The target is dihydrofolate reductase from Mycoplasmatota.

Target sequence: MIKLIVATDKNNLIGNVDKMPWRIKEEFEHFRNTTISHSLLFGRTTFLGLPGKLDKRTIYVLSEQTLDNCITIHNETELKNLFAKFKTNNEVLFIAGGKSIYEKYFEYADELLISRVDGDYQGNVYLNLNLSNYEVIKKQKFEKFVVETYKRIQKTH

Starting minibinder: NEEEKKEEEDETFEKLVEVVDEFADYNPNSKEPRKFDNIFMYAMSFGFSDYLEEAVDELFKDHPDEKYQSMKTELIELLKKMDELQNQ

The two are predicted to dock like this:
């Protein structure tokens, strides 16, 4: 099972320079509870911005250079093999960012978990996904955000 | 009860945000000011661990004066408390 997990505001904002534009306790808890004990896929830049080793998750990083404290995926062929592995096993891989990783690979995800945060925020990193092949199958409302679960539309011809 | 737990979590979170913001103002010579925000976001998103505690210790290793060490202690205590509350 391959999933994507991201939080956006009403304008698809996901970042402000090198930090998150908002601080919403329950959204952090949603991310934590959803991803714990599963695998995450990051881009090189996002991974190098993390302080220290990640506990209780298996971390894959797309990077031409081998990196410490993760499983490095060096190229597109290795990445497609990783996606194929998770399509056929009972484990979950979360596509967890950043912007280029989301935009390049979101269509490999069976489900998209998109938090839509309330409020007006300032930032400079925006997510541009064409969701025309996905439909919302679930909405879970929280005080300051809604988690929308998207599933790939199955076309029958 | 669940209402008292939620109130304690909210209060701890708000205090933690205050400490992170106060530390950024107190340490104007930090070459990577995003490291404090990254530690906070990491702890909230992934949990507090010995490796995250090492990252906090590294940020303060060149600041031995009492005020910096007091701020470090408070930050670590709040991060651990938040992690404990979230794991119940």
């Amino acid at each position: 099972m391959i999933k994507l997990i991201v939080a956006t505001d009403k304008n698809n904002l996901i970042g402000n320079v090198d930090k998150m534009p908002w601080r919403i306790k329950e959204e952090f808890e949603h991310f934590r509870n959803t991803t714990i004990s599963h695998s995450l896929l990051f881009g090189r830049t996002t991974f190098l911005g993390l302080p220290g080793k990640l506990d209780k998750r298996t971390i894959y990083v797309l990077s031409e250079q081998t990196l410490d404290n993760c499983i490095t995926i060096h190229n597109e062929t290795e990445l497609k093999n990783l996606f194929a592995k998770f399509k056929t096993n009972n484990e979950v891989l979360f596509i967890a960012g950043g912007k280029s990783i989301y935009e390049k690979y979101f269509e490999y995800a069976d489900e998209l978990l998109i938090s839509r945060v309330d409020g007006d925020y300032q930032g400079n990193v925006y997510l541009n996904l064409n969701l025309s092949n996905y439909e919302v199958i679930k909405k879970q409302k929280f005080e300051k955000f809604v988690v929308e679960t998207y599933k790939r539309i199955q076309k029958t011809h | 009860n669940e209402e008292e737990k939620k109130e304690e979590e909210d209060e701890t979170f708000e205090k933690l945000v205050e400490v992170v913001d106060e530390f950024a103002d107190y340490n104007p010579n930090s070459k990577e000011p995003r490291k404090f925000d990254n530690i906070f976001m990491y702890a909230m998103s992934f949990g507090f661990s010995d490796y995250l505690e090492e990252a906090v210790d590294e940020l303060f290793k060149d600041h031995p004066d009492e005020k910096y060490q007091s701020m470090k202690t408070e930050l670590i205590e709040l991060l651990k408390k938040m992690d404990e509350l979230q794991n119940q």

Every structure and binding outcome here was predicted by computation, and nothing was measured.

Round 1 made two mutations to the binder: V to I at position 17 in helix 1, and F to I at position 46 in helix 2. V17 had rested on the target's R23, while F46 lay against its F31, L40, L54 and R57. The predicted outcome was a decline in binding. I17 still met R23, and I46 added a backbone hydrogen bond to the target's R32 but no longer reached L40. The shorter side chain may have underfilled this hydrophobic patch, though either mutation could have been responsible.

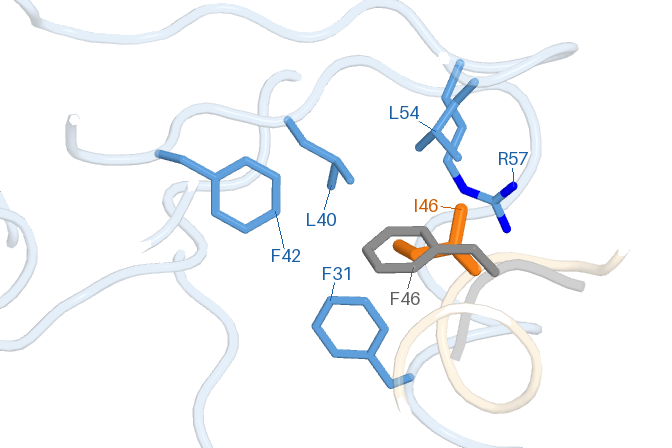
F to I at binder position 46 beside target F31, L40, L54 and R57, with the old side chain gray, the new one orange and target residues blue. The close-ups each come from a single predicted structure, whose polar contacts are dashed; the description keeps to bonds found in a majority of the models.

Round 2 modified the starting binder through F to Y at position 46, on that same patch, and S to L at position 49, a loop residue that had grazed the target's K53 and D55. Predicted affinity fell sharply. No reliable pose emerged, so there were no contacts to interpret. Burying a hydroxyl among nonpolar side chains can be costly, but the leucine's effect could not be separated out.

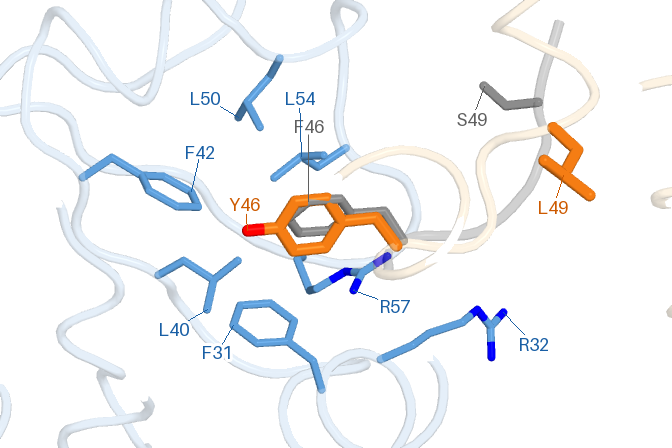
F to Y at position 46 and S to L at position 49, with target F31, L40, L54 and R57.

Round 3 altered the starting binder by M to A at position 41 in helix 2 and D to E at position 83 in helix 4. M41 had touched the target's M20 and F28, and D83 had formed a salt bridge with its R32. The modelled grip tightened, and this design became the reference. A41 touched only F28, and E83 kept the bridge. Less crowding at 41 or a longer reach at 83 might explain the gain.

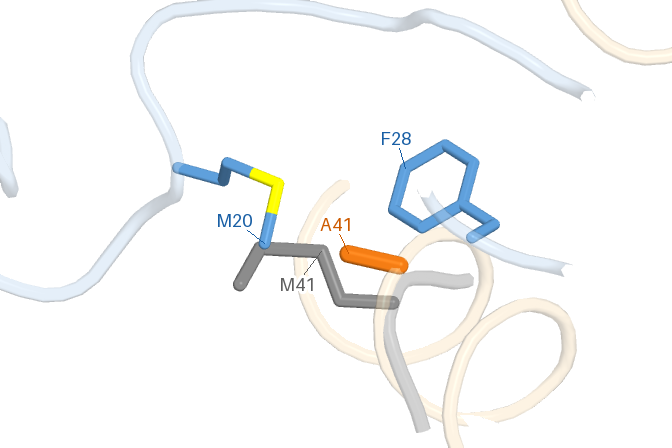
M to A at position 41, with target M20 and F28.

Round 4 changed L to K at position 52 in helix 3, where the leucine had sat against the target's P51. The result was a large decline in predicted binding. K52 found no stable partner, and the binder also lost the contact of Y51 with target K53 and the bonds from E83 and Q86 to target R32. A charge was probably a poor match for the proline ring, especially with the target's positive K53 nearby.

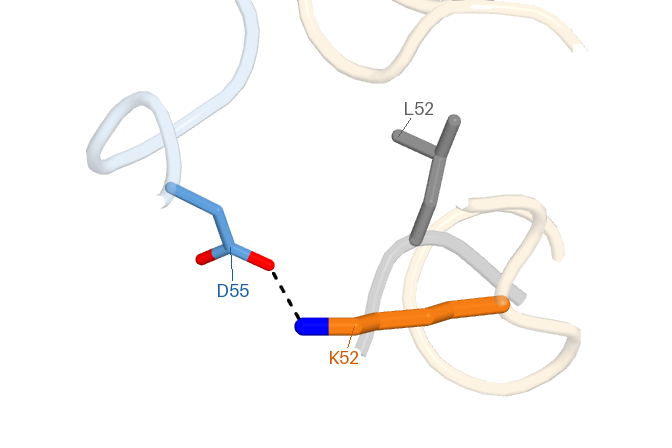
L to K at position 52 near target D55, with the previous binder superimposed on the new pose.

In round 5 the mutation was E to M at position 83, replacing the acid paired with the target's R32. Computed affinity fell. M83 made no lasting contact, and the binder's N87 lost its hydrogen bond to R32, although its M44 gained one through the backbone. Methionine has similar reach but no charge, which suggested that the charge mattered.

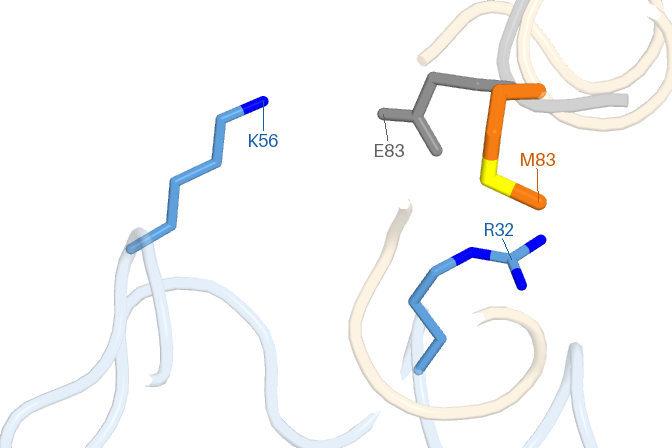
E to M at position 83, with target R32 and K56.

Round 6 altered the same salt-bridging residue of the reference, with E to W at position 83. The predicted grip loosened greatly. W83 only brushed the target's R32, and the binder's Q86 lost its hydrogen bond to that arginine. Tryptophan can stack against arginine, but here it apparently could not stand in for an acid.

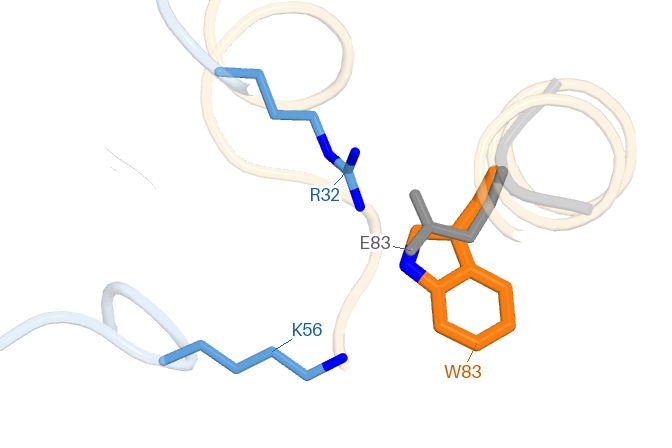
E to W at position 83, with target R32 and K56.

Round 7 brought A to L at position 55 in helix 3, where the alanine had just reached the target's P51. Predicted binding declined. L55 settled against P51, and other contacts appeared, including binder F13 with target I24 and binder Y51 with target G52. These additions did not explain the loss, and the reference stayed.

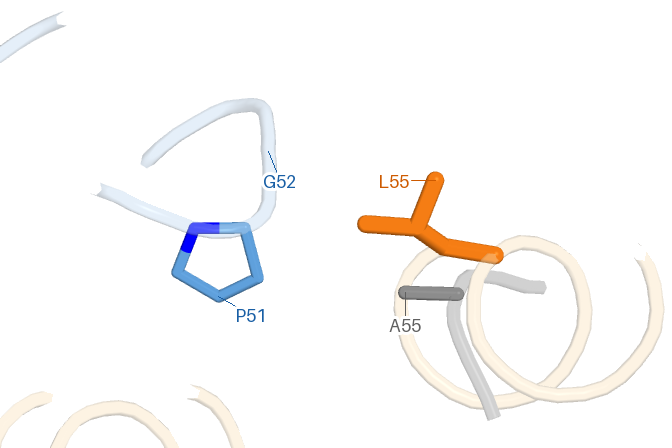
A to L at position 55, with target P51 and G52.

Round 8 modified helix 2 through Y to V at position 42. The tyrosine had lain against the target's L50, P51 and L54 and hydrogen-bonded to the backbone of G52, K53 and L54. Predicted affinity rose, making this the new reference. V42 kept the nonpolar contacts without those bonds. The binder's N38 bonded to the backbone of target G49, its D37 reached target M20, and its A41 moved from target F28 to M20. A smaller side chain may have let the helix seat more comfortably against the loop.

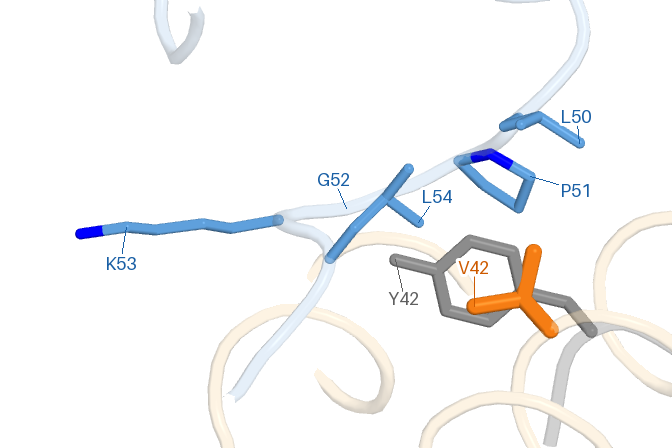
Y to V at position 42, with the target loop from L50 to L54.

Round 9 combined E to Q at position 9 in helix 1 with F to S at position 46. E9 had formed a salt bridge with the target's K25 while sitting near its like-charged E29, and F46 had covered the patch around its F31. The modelled grip weakened a great deal. Q9 only skimmed K25 and E29, and S46 kept just the backbone hydrogen bond to target R57. Losing the bridge, the nonpolar packing or both probably outweighed any relief from repulsion.

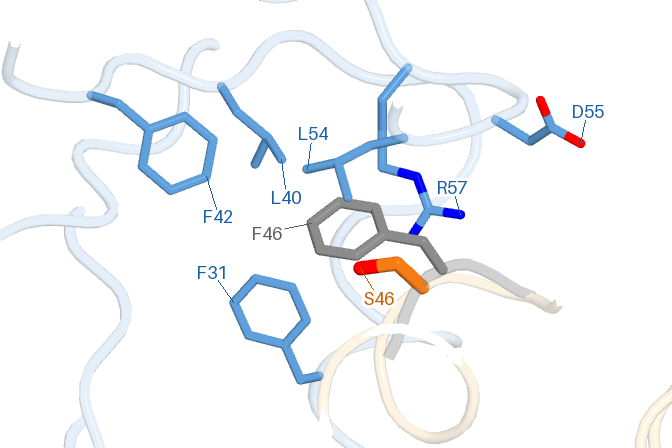
F to S at position 46, with target F31, L40, L54 and R57.

Round 10 changed I to L at position 39, a helix 2 residue resting on the target's P51. Predicted binding was about the same, and the reference was retained. L39 made the same contact, so this spot seemed to accept either shape of aliphatic side chain.

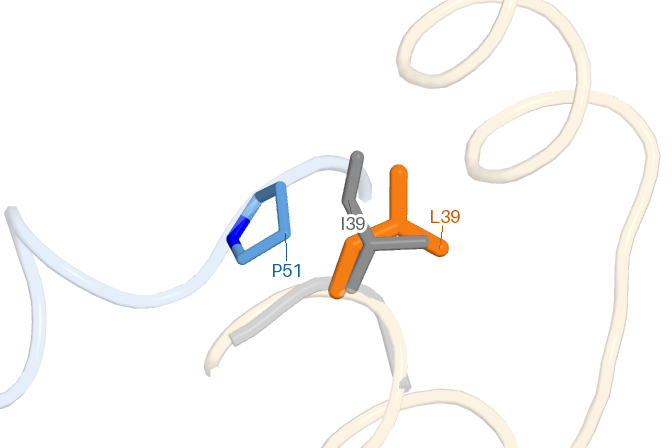
I to L at position 39, with target P51.

Round 11 paired V to Y at position 42 with F to I at position 46. V42 had touched the target's L50, P51 and L54, and F46 the adjoining patch around its F31. Computed affinity dropped steeply, and the complex could not be modelled with confidence. The direction agreed with rounds 1 and 8, but the blame could not be divided between the mutations.

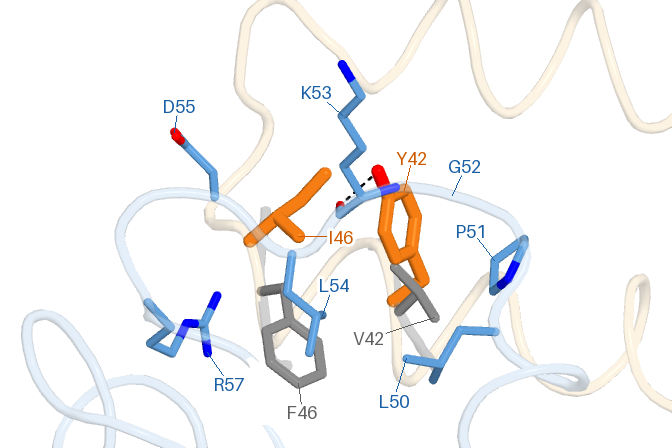
V to Y at position 42 and F to I at position 46, with target L50 through D55 and R57.

Round 12 altered helix 1 by F to L at position 13, whose ring had lain across the target's R23, I24, K25 and F28. The predicted grip became much looser, with no dependable pose. Leucine is still hydrophobic, so the ring's size and flat face were probably what suited F28 and the long stems of the basic residues.

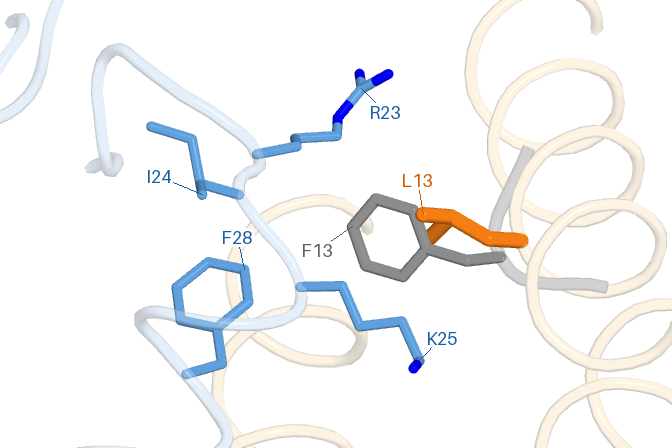
F to L at position 13, with target R23, I24, K25 and F28.

Round 13 changed F to H at position 40, in helix 2, which had also contacted the target's R23 and F28. The outcome was a large decline in predicted binding, again without a trustworthy pose. Histidine keeps a ring but is smaller and more polar, and likely covered this surface poorly.

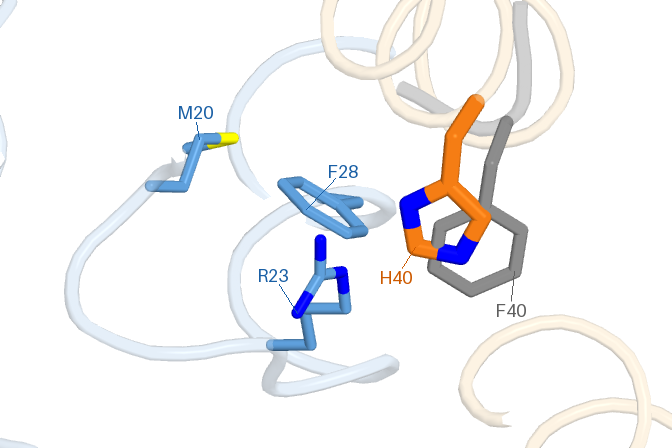
F to H at position 40, with target M20, R23 and F28.

Round 14 modified helix 2 through D to N at position 37. The aspartate had formed a salt bridge with the target's R23, touched its M20 and hydrogen-bonded to that residue's backbone. Predicted affinity rose, and the mutation was carried into the reference. N37 held no consistent contact, but the binder's R34 and K35 now met target G49, and R34 bonded to the backbone of target T45. Meanwhile binder I39, A41 and V42 lost touch with target P51, M20 and L54, respectively. Releasing the aspartate may have let the helix shift favorably, though the contacts left the reason unclear.

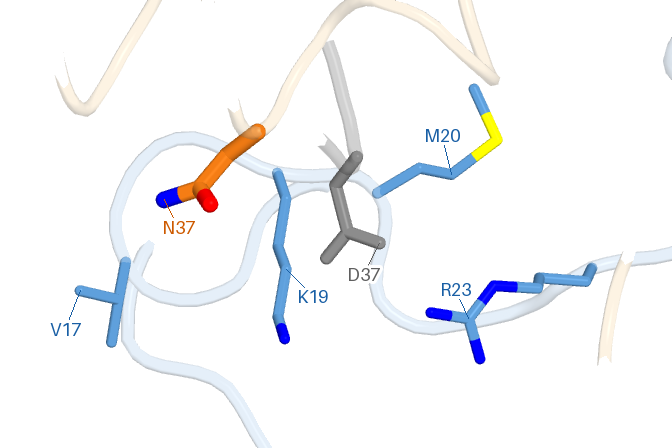
D to N at position 37, with target K19, M20 and R23.

Round 15 altered helix 2 by N to L at position 38 and S to I at position 45. N38 had hydrogen-bonded to the backbone of target G49, while S45 had touched target F31 and bonded through its backbone to target R57. The modelled grip loosened markedly. L38 only grazed G49 and P51, and the binder's R34 and K35 lost their hold around T45 and G49. I45 kept the serine's contacts and added target F28. The missing hydrogen bond, extra bulk at 45 or both may have displaced the helix.

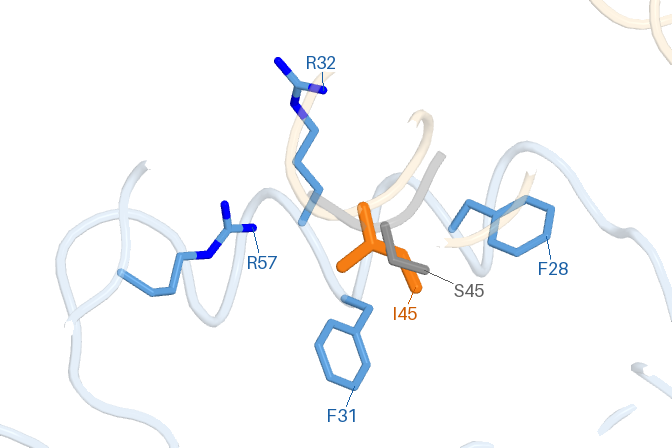
S to I at position 45, with target F28, F31, R32 and R57.

The best design came from round 14 and was predicted to bind far better than the start. It carried D to N at position 37, M to A at 41, Y to V at 42 and D to E at 83.

Its sequence: NEEEKKEEEDETFEKLVEVVDEFADYNPNSKEPRKFNNIFAVAMSFGFSDYLEEAVDELFKDHPDEKYQSMKTELIELLKKMEELQNQ

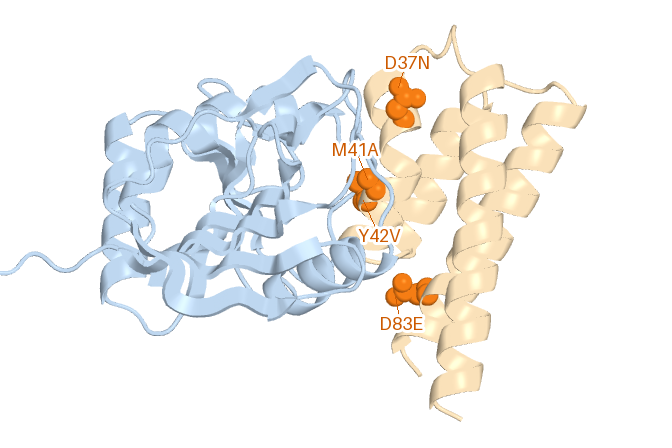
The whole final complex, with the target pale blue, the binder pale orange and side chains that differ from the start as orange spheres.

The predictions favored phenylalanine at binder positions 13 and 40, against the target's R23 and F28. They also favored it at 46, against the target's F31, L40 and L54, although that position was never mutated alone. Facing the target loop around P51, they favored modest nonpolar residues: valine at 42, leucine at 52 and alanine at 55, with isoleucine or leucine at 39.

On the polar side, the predictions favored an acid at binder position 83 for the target's R32, and neutral asparagine over aspartate at 37. The best design also kept E9 and D10 paired with target K25, N38 bonded to target G49, and small residues at 41 and 45, none of them tested in isolation. The predictions argued against shrinking the phenylalanines, putting lysine at 52, adding bulk at 42 or 55, and replacing the acid at 83 with a hydrophobic side chain.